Changing an antibody against NsrR, trial by trial

The target is the bacterial nitrite-sensitive transcriptional repressor NsrR: MYLTQHTDYGLRVLIYTAINDDALVNISTIAVTYGISKSHLMKVVTALVKGGFLHSVRGKGGGLRLAAPPDRINIGSVVRHLEPMQLVECMGENNECLITPSCRLTGILGGAMKSFFTYLDGFTLQDLLNKPTYDLLYEPRIPIAVQ

The starting antibody Fv, numbered sequentially along each chain, is: VH: DVQLQESGPSLVKPSQTLSLTCSVTGDFIRYAYWSWIRKFPGNRLEYMGYVSYSGSPLYNPSLKSRISITRDTSKNQYYLDLNSVTTEDTATYYCANNAGSYWGQGTLVTVSA VL: DIVLTQSPATLSVTPGNSVSLSCRASQSIDNRLHWYQQKSHESPRLLIKAASKRLSGIPSRFSGSGSGTDFTLSINSVETEDFGMYFCQQSYTDIDTFGGGTKLEIK

All structures here are modeled, so every binding effect is a prediction rather than a measurement.

The first trial changes heavy serine 35 to glycine. This CDR-H1 serine just grazes the target's Lys131. Once the variant is adopted, the binder is predicted to bind far more loosely, and the starting design remains the baseline. No reliable placement on the target emerges. Losing so faint a contact hardly explains this, but glycine may loosen the base of the loop.

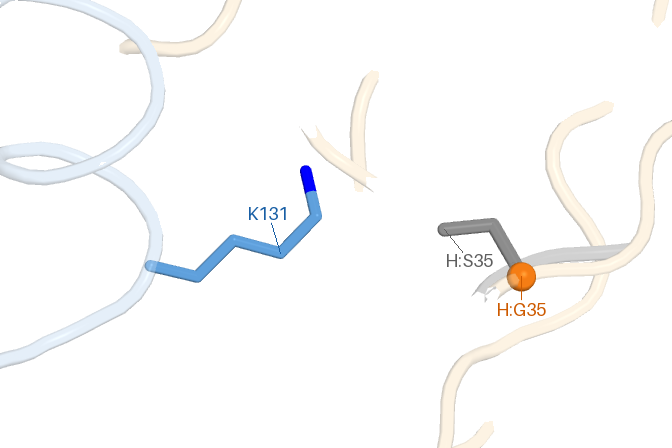
Heavy serine 35 to glycine is overlaid on the earlier pose near target Lys131, with the old side chain gray, the new one orange and the target blue. The close-ups each come from a single predicted structure, whose polar contacts are dashed; the text follows the consensus of the predictions, so the two can differ.

The next trial pairs heavy alanine 32 to tryptophan with light aspartate 94 to tyrosine. The alanine brushes target Tyr134, and the aspartate rests against target Pro132. When both are introduced, the predicted complex is much weaker, so neither is kept. The binding arrangement becomes uncertain. Either large ring could crowd the interface.

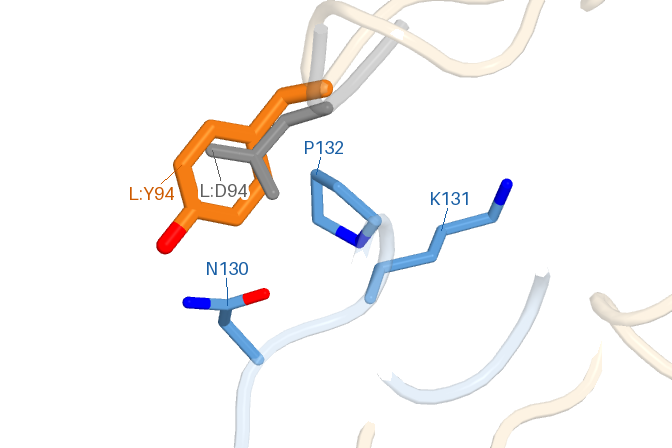
Light aspartate 94 to tyrosine is overlaid on the earlier pose beside target Asn130, Lys131 and Pro132.

Heavy asparagine 98 to serine alters a CDR-H3 residue that lies against target Tyr138 and hydrogen-bonds to it. The change leaves the antibody a stronger predicted binder and sets a new baseline. Ser98 instead contacts target Lys131 and hydrogen-bonds to target Asp135. Heavy Ala32 and Asn97 now engage target Tyr134, by packing and a hydrogen bond respectively, while heavy Tyr31 reaches target Leu129. The smaller polar side chain probably lets the loops settle closer.

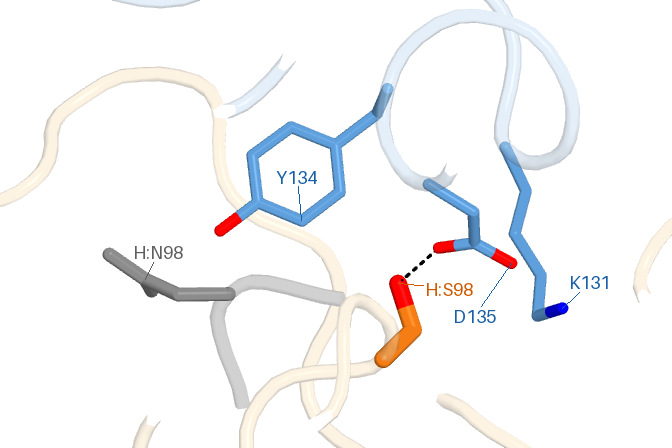
Heavy asparagine 98 to serine appears with target Lys131, Tyr134 and Asp135, the old binder overlaid on the new pose.

Heavy alanine 99 to isoleucine comes with light arginine 32 to threonine. The alanine sits against target Tyr134, Asp135 and Tyr138, its backbone bonding to Asp135, and the arginine touches target Leu136. With this variant, the binder is expected to bind about as before, and the baseline stands. Ile99 keeps only the Asp135 contacts, Thr32 still meets Leu136, and heavy Asn97 and light Asp94 lose their hydrogen bonds to the target. Extra bulk brings no extra packing, though the two changes could offset each other.

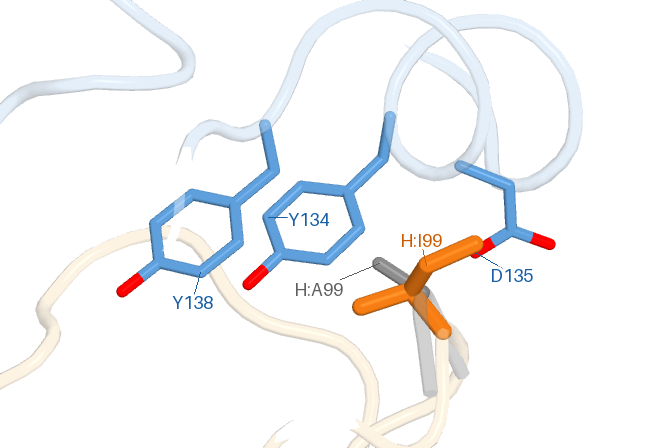
Heavy alanine 99 to isoleucine is shown with target Tyr134, Asp135 and Tyr138.

Heavy serine 98 to tyrosine is tried with light lysine 49 to methionine. The serine contacts target Lys131 and Asp135. The framework lysine bonds to the backbone of target Leu136 and Tyr138 and forms a salt bridge with target Glu139. When the pair is introduced, the modeled complex is far weaker, and both are dropped. The antibody cannot be placed with confidence. Tyrosine may be too large here, and methionine can make none of the lysine's polar bonds, so either could be responsible.

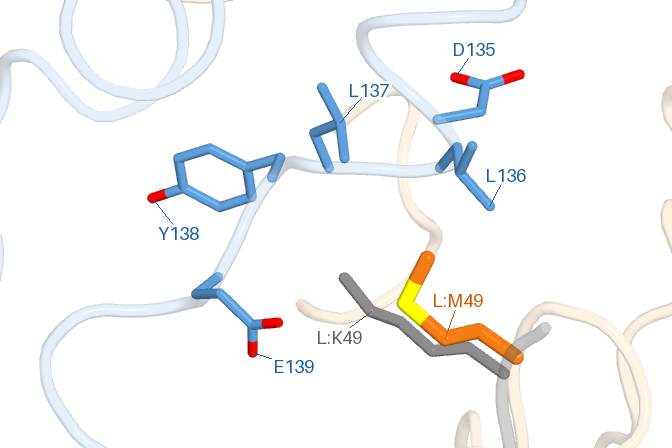
Light lysine 49 to methionine is overlaid on the earlier pose beside target residues Asp135 through Glu139.

Light aspartate 94 to alanine trims a CDR-L3 residue whose backbone hydrogen-bonds to target Lys131. This leaves a weaker predicted binder, so the aspartate stays. The backbone bond survives, although heavy Arg30 loses one to target Asp21. The local contacts do not explain the decline. Perhaps the negative charge helps near the lysine.

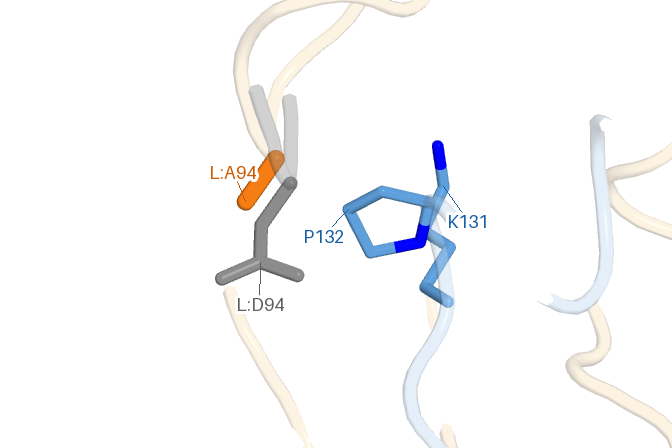
Light aspartate 94 to alanine is shown with target Lys131 and Pro132.

Light asparagine 31 to isoleucine replaces a CDR-L1 residue that only skims target Leu136. Once it is adopted, predicted binding is much as before, and the baseline holds. Ile31 finds no lasting partner. Light Asp94 gains contact with target Pro132, while light Arg32 loses Leu136. A hydrophobic side chain apparently adds little this far out.

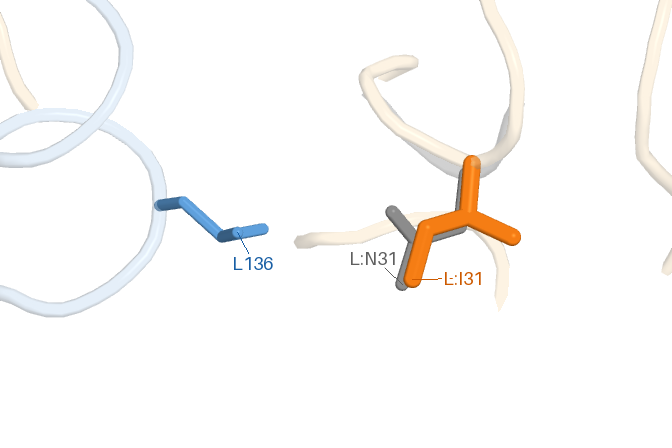
Light asparagine 31 to isoleucine is shown near target Leu136.

Light arginine 32 to histidine changes the neighboring residue, which leans on target Leu136. When histidine is introduced, the predicted complex is tighter, and this becomes the baseline. His32 keeps the Leu136 contact, and heavy Arg30 loses its backbone bond to target Asp21. No new contact explains the gain, but a compact, mostly neutral ring may suit the leucine better than a long, charged chain.

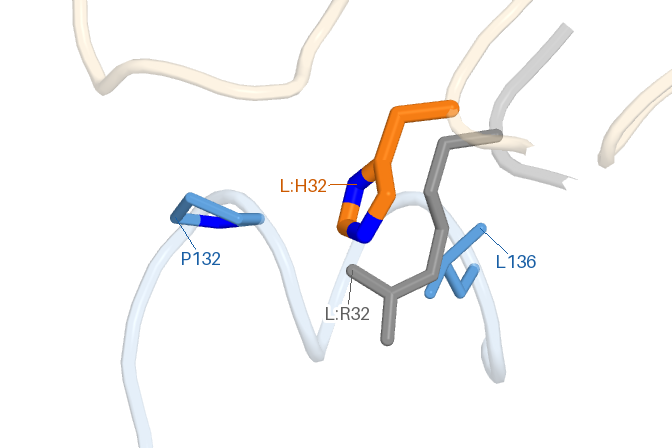
Light arginine 32 to histidine is shown with target Pro132 and Leu136.

Heavy leucine 58 to glycine removes a CDR-H2 side chain that has no persistent contact with the target. It leaves an about equally good binder in the prediction and is not carried forward. Glycine makes no contact either, as expected outside the interface.

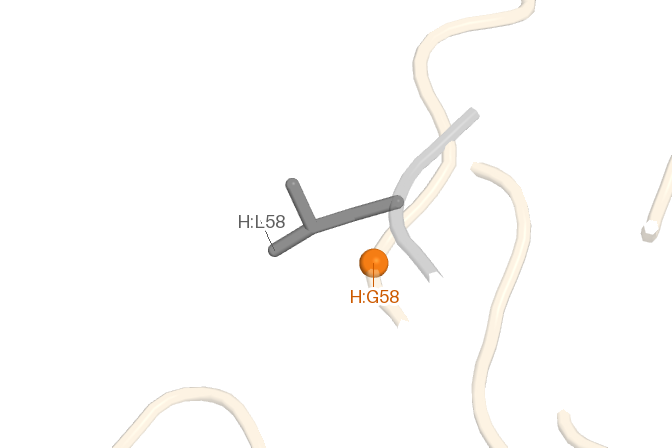
Heavy leucine 58 to glycine is shown, with no target residue near enough to draw.

Heavy tyrosine 53 to histidine accompanies light aspartate 96 to serine. The tyrosine touches target Gln126, while the aspartate forms a salt bridge with target Lys131 and sits near the like-charged target Asp135. With both adopted, the binder is predicted to bind more loosely, so the baseline is unchanged. His53 still touches Gln126, and Ser96 hydrogen-bonds to Lys131. Light His32 gains target Pro132, and heavy Ser101 loses target Tyr138. Giving up the salt bridge may cost more than easing the repulsion saves, though the histidine could also contribute.

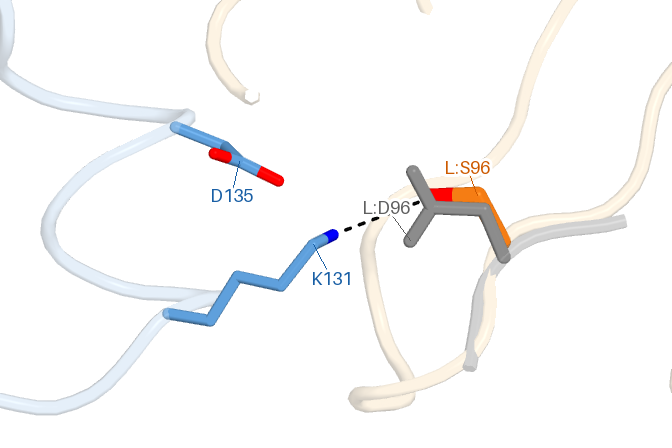
Light aspartate 96 to serine is shown with target Lys131 and Asp135.

Light threonine 93 to valine swaps a hydroxyl for a methyl on a residue that grazes target Lys131 and Pro132. When valine is introduced, the modeled complex is weaker, and threonine is retained. Val93 has no stable target contact, and both heavy Tyr47 and light Asp94 let go of Lys131. The hydroxyl may help keep CDR-L3 positioned around that lysine.

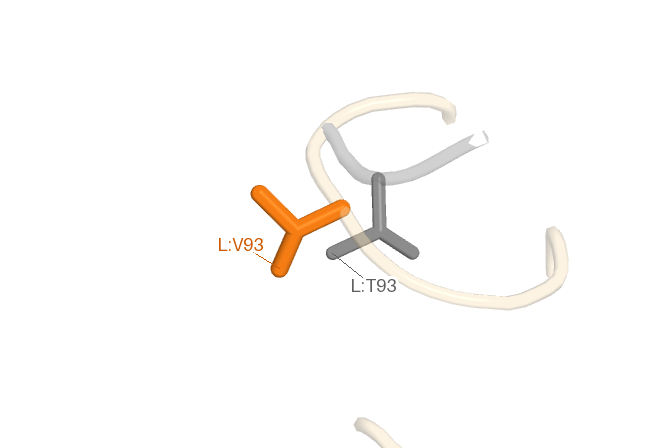
Light threonine 93 to valine is shown, with no target residue within drawing range.

Heavy tyrosine 31 to glutamine is combined with heavy leucine 58 to glycine. The tyrosine lies against target Asp21 and Pro70, and the leucine is away from the target. The pair leaves a stronger predicted binder, and both enter the baseline. Gln31 trades the ring's contacts for a hydrogen bond to target Gln126, while Gly58 stays out of contact. Since the glycine alone made little difference, the flexible, polar glutamine probably supplies the gain.

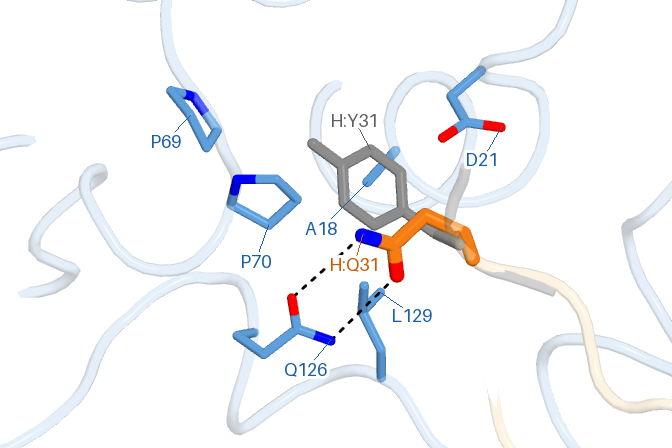
Heavy tyrosine 31 to glutamine is shown among target residues including Asp21, Pro70 and Gln126.

Light threonine 93 to tyrosine revisits the faint contact with target Lys131 and Pro132. Once the variant is adopted, the binder is expected to bind about as before, so the baseline stays. Tyr93 grazes the same residues. Elsewhere, heavy Tyr33 bonds to the Lys131 backbone, light Lys49 pairs with target Glu139, and light Leu55 meets target Pro140, without net benefit. Unlike valine, tyrosine has a hydroxyl, which may be why it is tolerated.

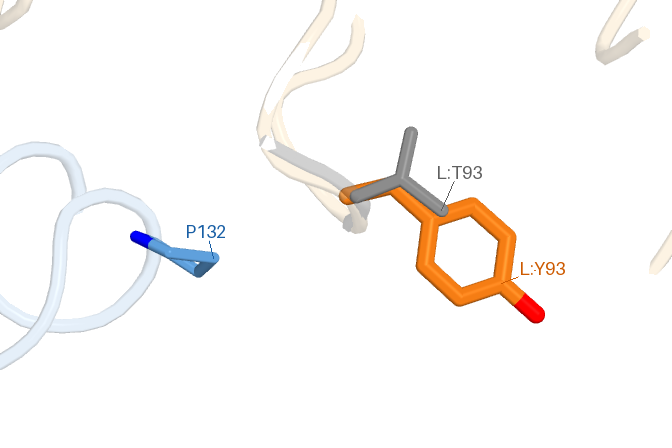
Light threonine 93 to tyrosine is shown near target Pro132.

Heavy alanine 32 to leucine joins heavy tyrosine 33 to phenylalanine. Both old residues touch target Tyr134, and the tyrosine also covers target Asn130 and Lys131. When these are introduced, the predicted complex is little different, and neither is kept. Phe33 preserves the ring's contacts, suggesting that the hydroxyl is dispensable, and Leu32 adds target Leu129. Heavy Gln31 shifts its bonding from target Gln126 to Tyr134 and Tyr138, while heavy Tyr102 loses its bond to target Tyr138. Gains and losses seem to cancel.

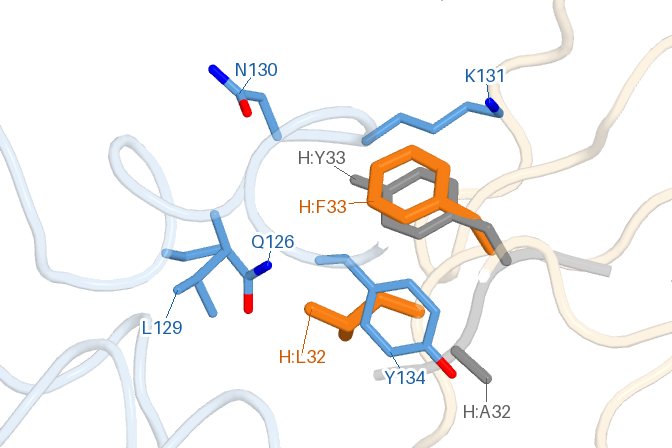
Heavy alanine 32 to leucine and tyrosine 33 to phenylalanine are shown with target residues including Leu129, Lys131 and Tyr134.

Heavy tyrosine 102 to tryptophan enlarges a CDR-H3 ring that hydrogen-bonds to target Tyr138 and rests on it and Pro140. This leaves a comparable predicted binder, and the baseline remains. Trp102 holds only Pro140, and heavy Ser98 loses target Lys131. The broader ring may compensate by stacking on the proline.

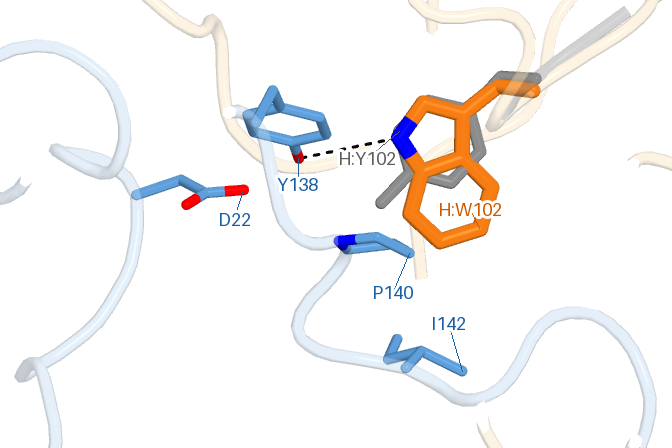
Heavy tyrosine 102 to tryptophan is shown with target Asp22, Tyr138, Pro140 and Ile142.

Heavy tyrosine 33 to glutamine removes the ring lying across target Asn130, Lys131 and Tyr134. With this variant, the binder is predicted to bind more loosely, so tyrosine stays. Gln33 no longer reaches Asn130, and heavy Ala32 and Asn97 lose Tyr134. Given that phenylalanine was tolerated, the flat aromatic surface is probably what matters.

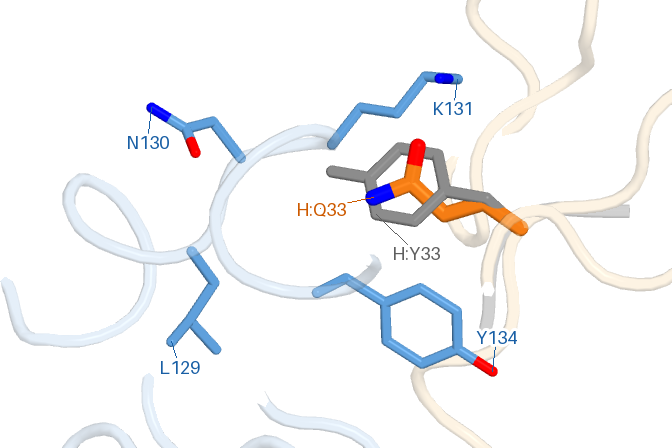
Heavy tyrosine 33 to glutamine is shown with target Leu129, Asn130, Lys131 and Tyr134.

The best design carries heavy tyrosine 31 to glutamine, leucine 58 to glycine and asparagine 98 to serine, plus light arginine 32 to histidine. It is predicted to bind far better than the start, with moderate confidence in the modeled interface.

Its sequence is: VH: DVQLQESGPSLVKPSQTLSLTCSVTGDFIRQAYWSWIRKFPGNRLEYMGYVSYSGSPGYNPSLKSRISITRDTSKNQYYLDLNSVTTEDTATYYCANSAGSYWGQGTLVTVSA VL: DIVLTQSPATLSVTPGNSVSLSCRASQSIDNHLHWYQQKSHESPRLLIKAASKRLSGIPSRFSGSGSGTDFTLSINSVETEDFGMYFCQQSYTDIDTFGGGTKLEIK

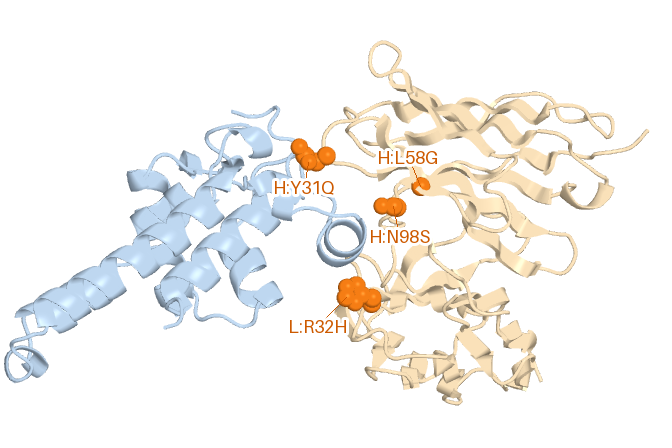
The final complex shows the target in pale blue, the binder in pale orange and the changed side chains as orange spheres.

The predictions favor a binder centered on the target's stretch from Asn130 to Pro140. Target Lys131 suits aromatic neighbors at heavy 33, 47 and 50, with an acidic partner at light 96. Around target Tyr134 and Asp135, they favor a small hydrogen-bonding serine at heavy 98, and extra bulk at heavy 99 shows no benefit. Target Pro132 and Leu136 suit histidine at light 32, and the edge near target Gln126 suits glutamine at heavy 31. Light Lys49 serves the exposed target backbone, light Lys53 pairs with target Glu139, and a ring at heavy 102 covers target Pro140.

The predictions argue against glycine at heavy 35, glutamine at heavy 33, valine at light 93 and alanine at light 94. Large rings at heavy 32, heavy 98 or light 94, and loss of charge at light 49 or 96, also warrant caution, although each was tried only alongside another change.